Mutating a minibinder against ApaG

The target was the Co2+/Mg2+ efflux protein ApaG from Candidatus Trichorickettsia mobilis: MGISANQKQWIFIESTEDVRVSVQPEFYAEGSKIEQNSFVWLYSIRIENLSEIPIQVVGRHWQIFDANGKMEEVKGAGVVGQQPIIKPREVFEYTSQVRLFSSSGLMLGRYFAVNLATEQEFVINVPAFSLDINNDVRKIN

The starting design was a minibinder of 69 residues: QRDPDGTQRLYAVSRRIGADGTVTVVIYLFRQDPDGNKRFLREIEVPDADADARVRELRARGYRLLEPQ

The predicted pose of the binder on its target:
Amino acid sequence: MGISANQKQWIFIESTEDVRVSVQPEFYAEGSKIEQNSFVWLYSIRIENLSEIPIQVVGRHWQIFDANGKMEEVKGAGVVGQQPIIKPREVFEYTSQVRLFSSSGLMLGRYFAVNLATEQEFVINVPAFSLDINNDVRKIN
Amino acid sequence: QRDPDGTQRLYAVSRRIGADGTVTVVIYLFRQDPDGNKRFLREIEVPDADADARVRELRARGYRLLEPQ
């Protein structure tokens, strides 16, 4: 948990085997230019290694959808300029950003990782997460 | 399974935890055209307890799990 009372921030979570990924998006008004239809979110990620084996995150793949459903892909080595080794029971945290030209959207993702005991590659799923402007009424189905 | 026009219905599922600790399952719906391009349609929020049933209903309507590329 960790969120104080009366906060309307959401945390998206998914586990792949013994690796847990949490994502907390936040609209970044200071980096946005709403009159120019430019909207920026920060997203803070925790990658928690719940296993007994050290792993290394070597790549990422994002699929980013805007309010019209149009998709953009981003693939790259590592995360935030690093290929972190996450030891058993340790966590790697980072914050990055994304810009859309709509006031809402969606990100899907995955990390490519290496089991450092076996040298086998595997995929860590990132929970899909919504990008919405905060401080307003959120949607309920 | 594909629609007659060659499009494919897809879904993705994630768990969302609110500030009060409430767990909501969010289901994201997409269509993929024959060229492979995906379009996000909408999201559906369900209580955690109802998620399995809702996914079964979507699968019966031809939705298939969006696999990471």

The site lay mostly on the target's strands and adjoining loops, around K8 to I13, H61 to M71, S104 to R110 and P127 to D132, along with the end of the chain. All structures and binding outcomes here were predicted computationally, and none was measured in an experiment. Each variant was made from the best design so far, called the reference, and compared with it. Mutations always refer to the binder, and target residues are marked as such.

The first variant, S14→D/D20→N/L66→A, was expected to hurt binding. It put an acid on the binder's first strand, removed one from a loop and trimmed a loop leucine. Neither it nor the start could be placed reliably on the target, so contacts could not explain the result.

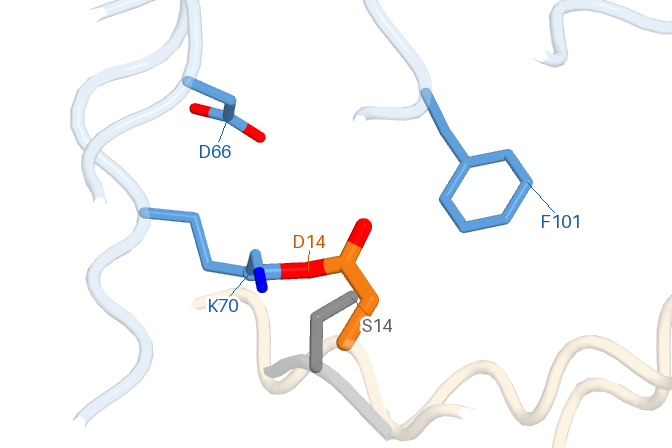
S14→D near target D66, K70 and F101, with the old binder laid onto the new pose, the old side chain in gray, the new one in orange and target residues in blue. Only one of the repeated predictions is pictured each time, with dashes for its possible hydrogen bonds; a bond that most other predictions lack is treated as absent in the text.

R15→E/E45→A was expected to make little difference. The backbone of binder E15 hydrogen bonded to that of target I13, while A45, on the binder's third strand, had no lasting contact. Such a bond needs no particular side chain, so it said little about glutamate itself. The start remained the reference.

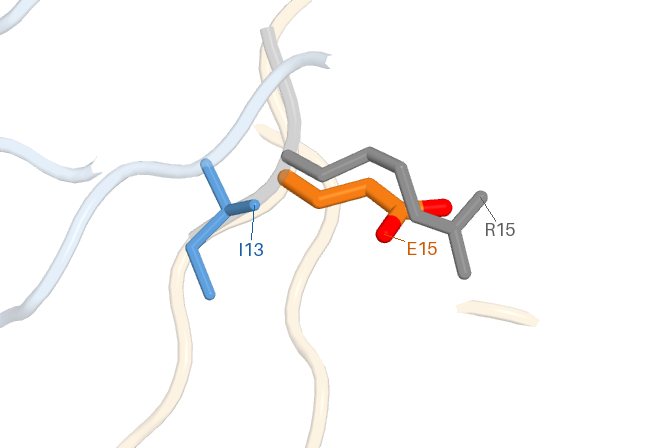
R15→E beside target I13.

With R15→S/I17→L/D20→K, the expected effect was harmful. Two first-strand side chains changed size or shape and a loop charge was reversed, but no dependable binding arrangement emerged to show which mattered.

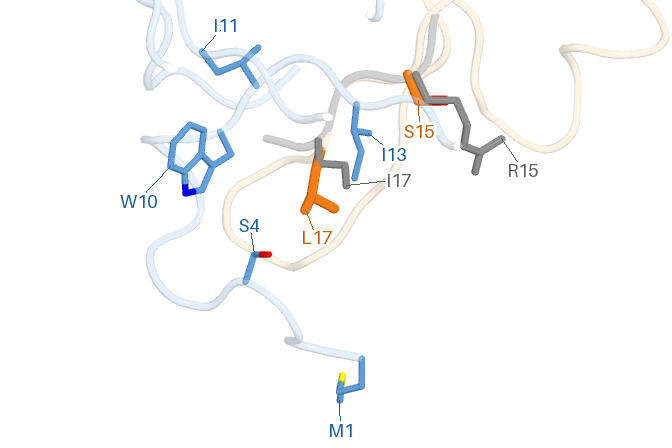
I17→L and R15→S with target M1, S4, W10, I11 and I13.

V13→R/R16→E/I17→L was also expected to hurt. It added a positive charge to the first strand, reversed another and repeated the leucine at position 17. The binder's placement stayed uncertain, leaving the cause open.

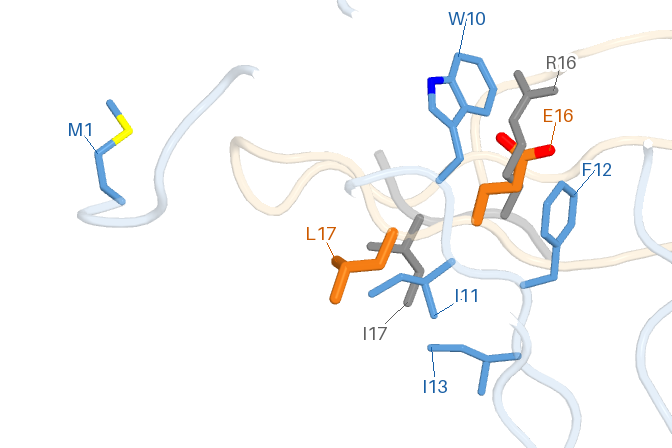
I17→L and R16→E with target M1, W10, I11, F12 and I13.

Next came I17→V/Q69→D, expected to hurt as well. Valine shortened a strand side chain by one carbon, and aspartate added an acid at the binder's end. Again there were no trustworthy contacts to compare.

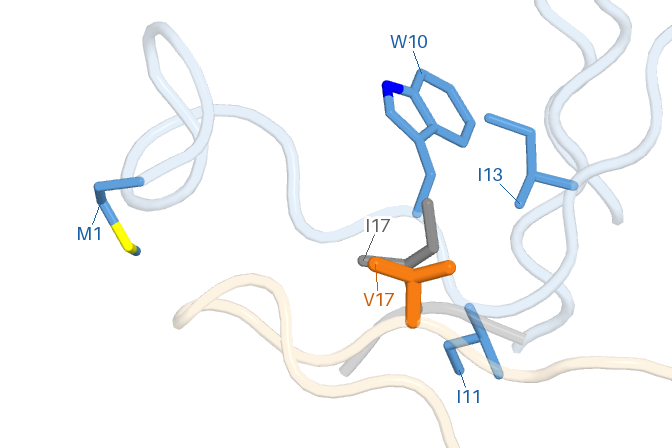
I17→V near target M1, W10, I11 and I13.

R15→M/I17→W/R39→K was expected to hurt binding. It added hydrophobic bulk to the first strand and exchanged basic residues on the third, without settling the binder onto the target.

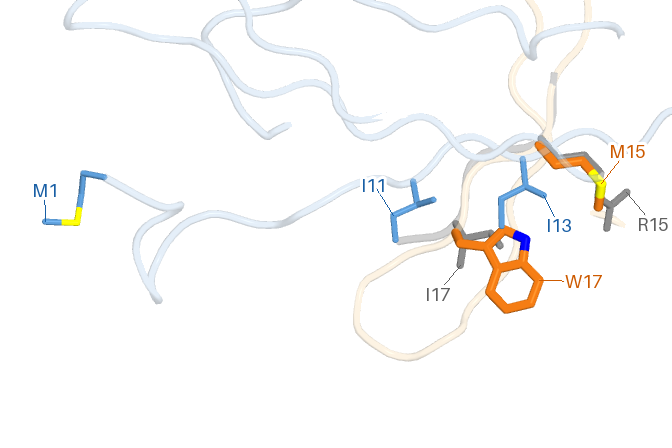
I17→W and R15→M near target M1, I11 and I13.

The pair F40→W/E45→I was expected to help greatly, and it became the reference. Where the start had no clear placement, binder W40 now lay against target F65, D66, A67, G105 and L106. I45, on the same third strand of the binder, made no consistent contact.

Tryptophan's broad ring can cover both hydrophobic side chains and neighboring backbone, so it plausibly anchored the binder across these stretches of the target. However, isoleucine favors strands and removed a charge, and this variant did not separate the two effects.

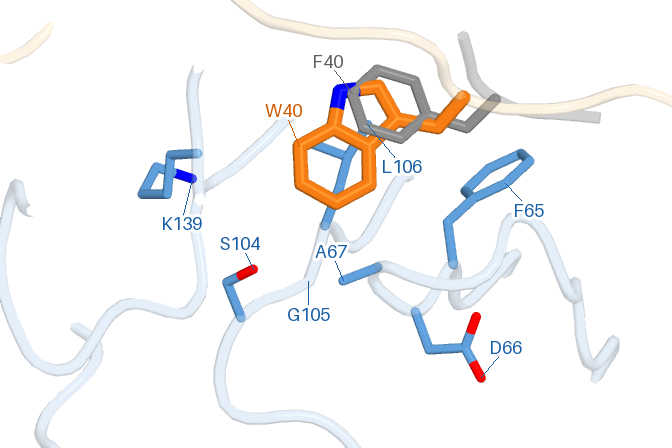
F40→W among target F65, D66, A67, S104, G105, L106 and K139.

R16→K/F30→M/K38→E was expected to hurt badly. In the reference, binder R16 rested on target W10 and F12, and F30, on the binder's second strand, met target F65, L106 and L108. Binder K38 lay along target F65 and hydrogen bonded to target Q63. The variant no longer had a reliable placement. Losing arginine's flat end, the phenyl ring or lysine's long chain and hydrogen bond donor could each have contributed.

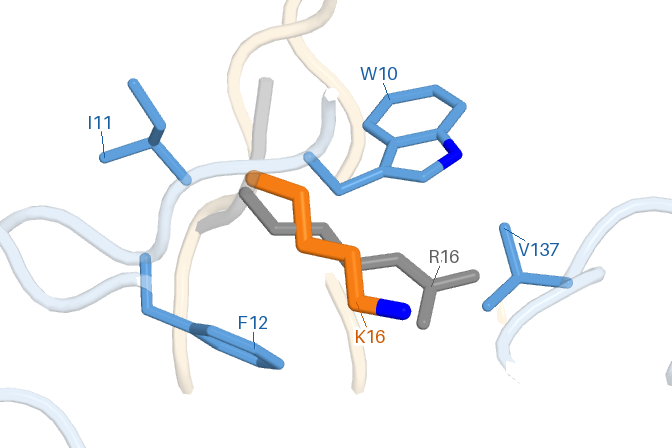
R16→K with target W10, I11, F12 and V137.

A19→P/Y28→F/L66→I was expected to help, and all three mutations were carried forward. In the binder's loops, A19 had only grazed target Q9, whereas proline sat against target K8, and isoleucine at 66 made fuller contact with target L108 than leucine had. On the second strand, binder Y28 had touched target L106 and A128 and hydrogen bonded to target S130. Phenylalanine gave up the hydrogen bonding but lay against target L106, A128, F129 and S130.

Elsewhere, binder I17 gained contact with target I3 and a backbone hydrogen bond to target Q7, and binder W40 reached target S104. A closer fit in several places may have outweighed the lost hydroxyl.

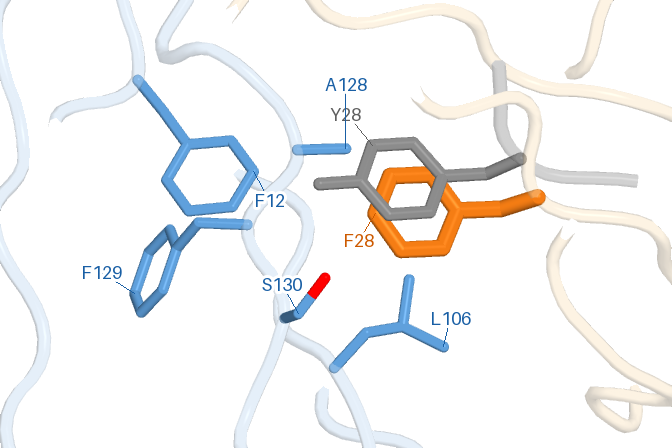
Y28→F with target F12, L106, A128, F129 and S130.

For S14→W/R15→Y, the expected harm was large. Binder S14 had hydrogen bonded to the backbone of target A128, and binder R15 had paired backbone to backbone with target I13. With the aromatics in place, the binder could not be positioned with confidence. Tryptophan may have been too bulky for a spot so near the target's backbone, though the tyrosine could share the blame.

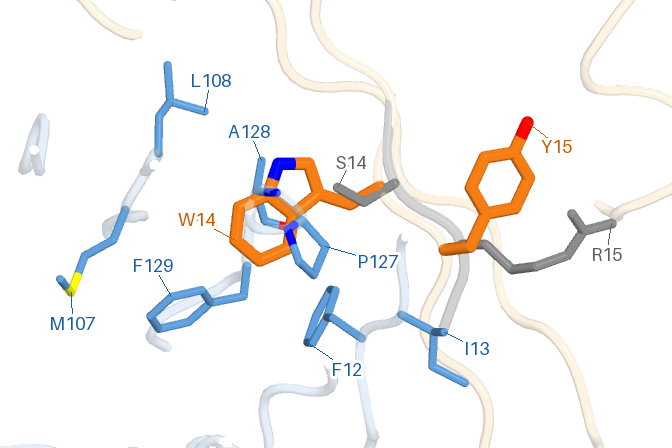
S14→W and R15→Y, with the variant laid onto the earlier design's pose, near target F12, I13, M107, L108, P127, A128 and F129.

R16→Q/G21→S/K38→Y was expected to hurt severely. Binder Q16 still lay on target W10 and F12 and added a hydrogen bond to the backbone of target R138, while position 21 lost a faint contact with target I3. Binder Y38 touched target F65 and M71 but lacked lysine's hydrogen bond to target Q63.

New contacts appeared with target I13, A128 and I140, but binder I17 lost its bond to target Q7, binder F30 left target L108 and binder R39 left target G69. The interface seemed to have shifted, with the new contacts failing to make up for the old.

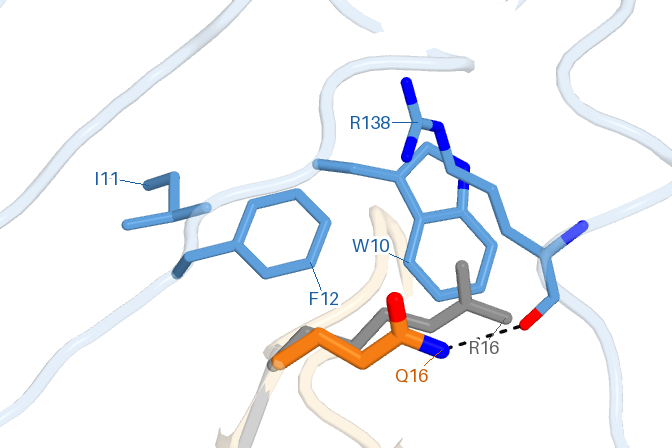
R16→Q with target W10, I11, F12 and R138.

The combination L41→E/E43→K/P68→M was expected to help and became the reference. On the third strand, binder E43 had hydrogen bonded to target S130 but sat near the like charge of target D132. Lysine replaced that likely repulsion with a salt bridge. Near the binder's end, P68 had contacted only target R110, whereas the longer, flexible methionine spread over target H61, W62, Q63, L108, G109 and R110. Either change could explain the gain. Position 41 had no persistent contact before or after.

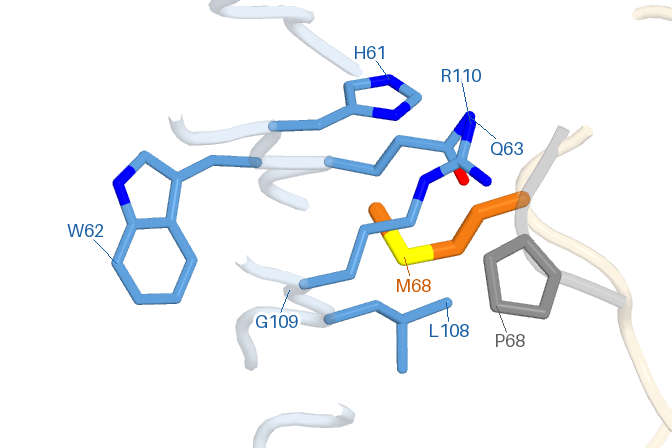
P68→M among target H61, W62, Q63, L108, G109 and R110.

T24→K/F30→V/R54→T was expected to hurt a great deal. Valine at 30 kept contact with target F65 but fell short of target L106 and L108, probably leaving a gap in the hydrophobic interface. Lysine at 24 made fuller contact with target W10, and position 54, in the binder's helix, lost a light touch on target N141. Binder W40 gained hydrogen bonds to target D66 and S104 but left target A67, and binder K38 lost its bond to target Q63. The missing ring was a likely cause, although it was not tested alone.

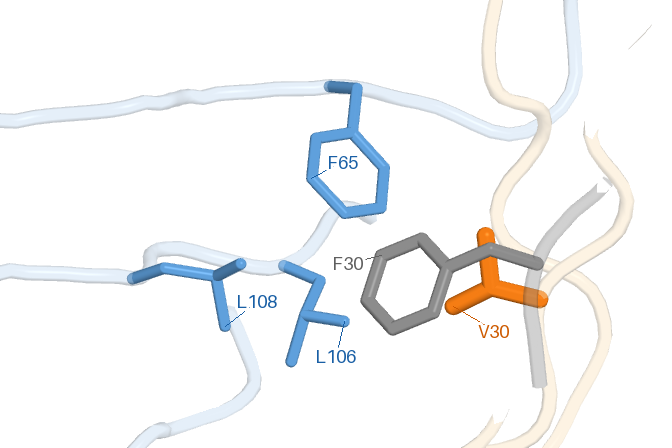
F30→V with target F65, L106 and L108.

F28→L/R39→N/K43→M was likewise expected to do considerable harm. Leucine at 28 only brushed target L106 and A128 and lost the ring's contacts with target F129 and S130. Asparagine at 39 skimmed target N68 and G69, where arginine had rested against the latter. Methionine at 43 gave up the salt bridge to target D132 for a glancing contact with target V137. Looser packing and the lost charge pair probably both counted.

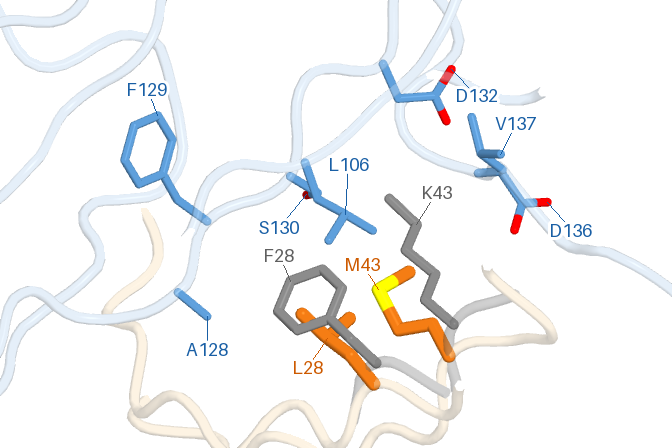
F28→L and K43→M with target L106, A128, F129, S130, D132, D136 and V137.

W40→F/M68→I was expected to hurt. Phenylalanine at 40 kept target F65 and L106 but lost target D66, A67, S104 and G105. Isoleucine at 68 retained most of methionine's contacts and added a backbone hydrogen bond to target R110, yet no longer reached target W62. Both replacements were hydrophobic, which suggested that reach and shape mattered too.

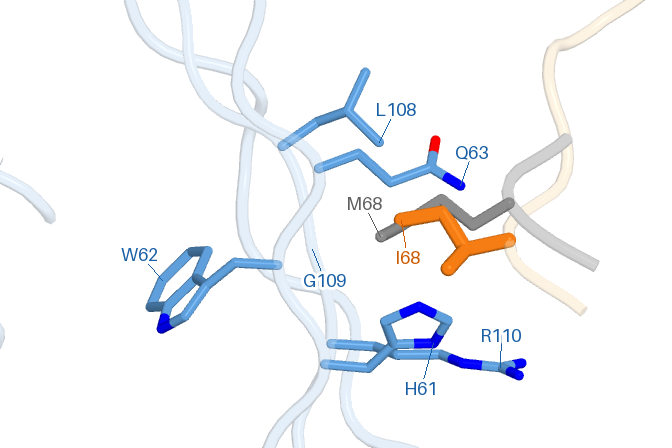
M68→I among target H61, W62, Q63, L108, G109 and R110.

Changing the reference by R15→Q/F28→Y/I66→E was expected to hurt binding. Binder Q15 kept the backbone bond to target I13, and tyrosine at 28 kept the ring's contacts while restoring hydrogen bonds to target S130. Glutamate at 66 still lay on target L108, while binder W40 slipped away from target A67 and S104. Placing a charge against leucine may have been costly, as may stripping water from the tyrosine hydroxyl, but the contacts did not settle the cause.

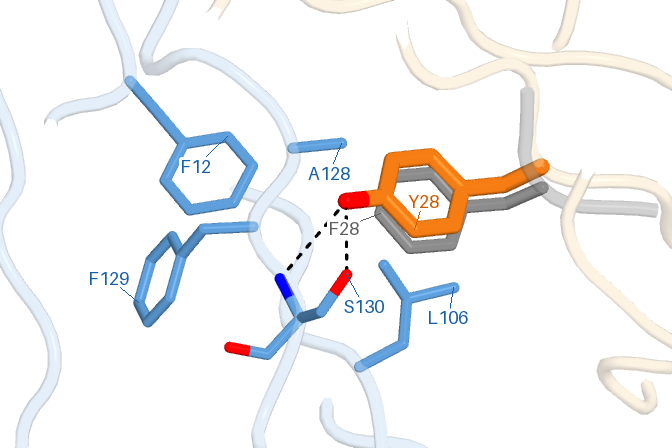
F28→Y with target F12, L106, A128, F129 and S130.

The best design overall, predicted to be far better than the start, carried A19→P/Y28→F/F40→W/L41→E/E43→K/E45→I/L66→I/P68→M: QRDPDGTQRLYAVSRRIGPDGTVTVVIFLFRQDPDGNKRWERKIIVPDADADARVRELRARGYRLIEMQ

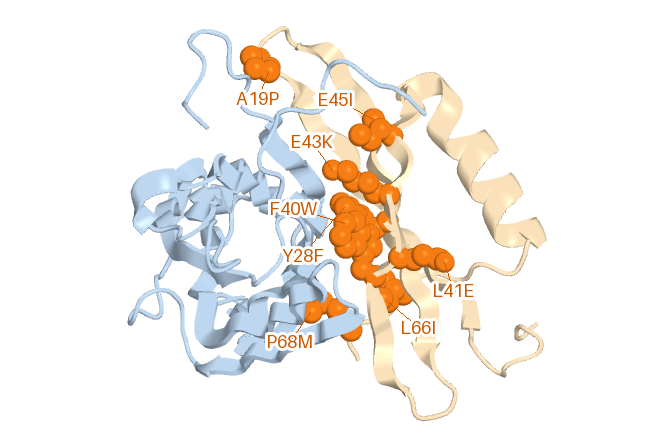
The whole final complex, with the target in pale blue, the binder in pale orange and side chains that differ from the start as orange spheres.

Against this target, the predictions favored an aromatic center on the binder: tryptophan at 40 and phenylalanines at 28 and 30, together covering target F65, L106, L108 and A128 to S130. Binder I66 and the long side chain of M68 extended that hydrophobic surface. Around it, the favored design had lysine at 43 opposite target D132, lysine at 38 bonded to target Q63, arginine at 16 over target W10 and F12, and proline at 19 against target K8 and Q9. Backbone hydrogen bonds joined binder positions 15, 17 and 45 to target I13, I11 and N141, respectively, and a small serine at 14 bonded to the backbone of target A128.

The predictions disfavored variants with smaller side chains at 28, 30 or 40, bulky aromatics at 14 and 15, replacements for binder R16 and K38, no positive charge at 43, or an acid at 66. Because the mutations came in groups, each of these preferences remained an inference. Taken together, they favored keeping the hydrophobic surface covered and the charges matched over adding hydrogen bonds at the expense of that fit.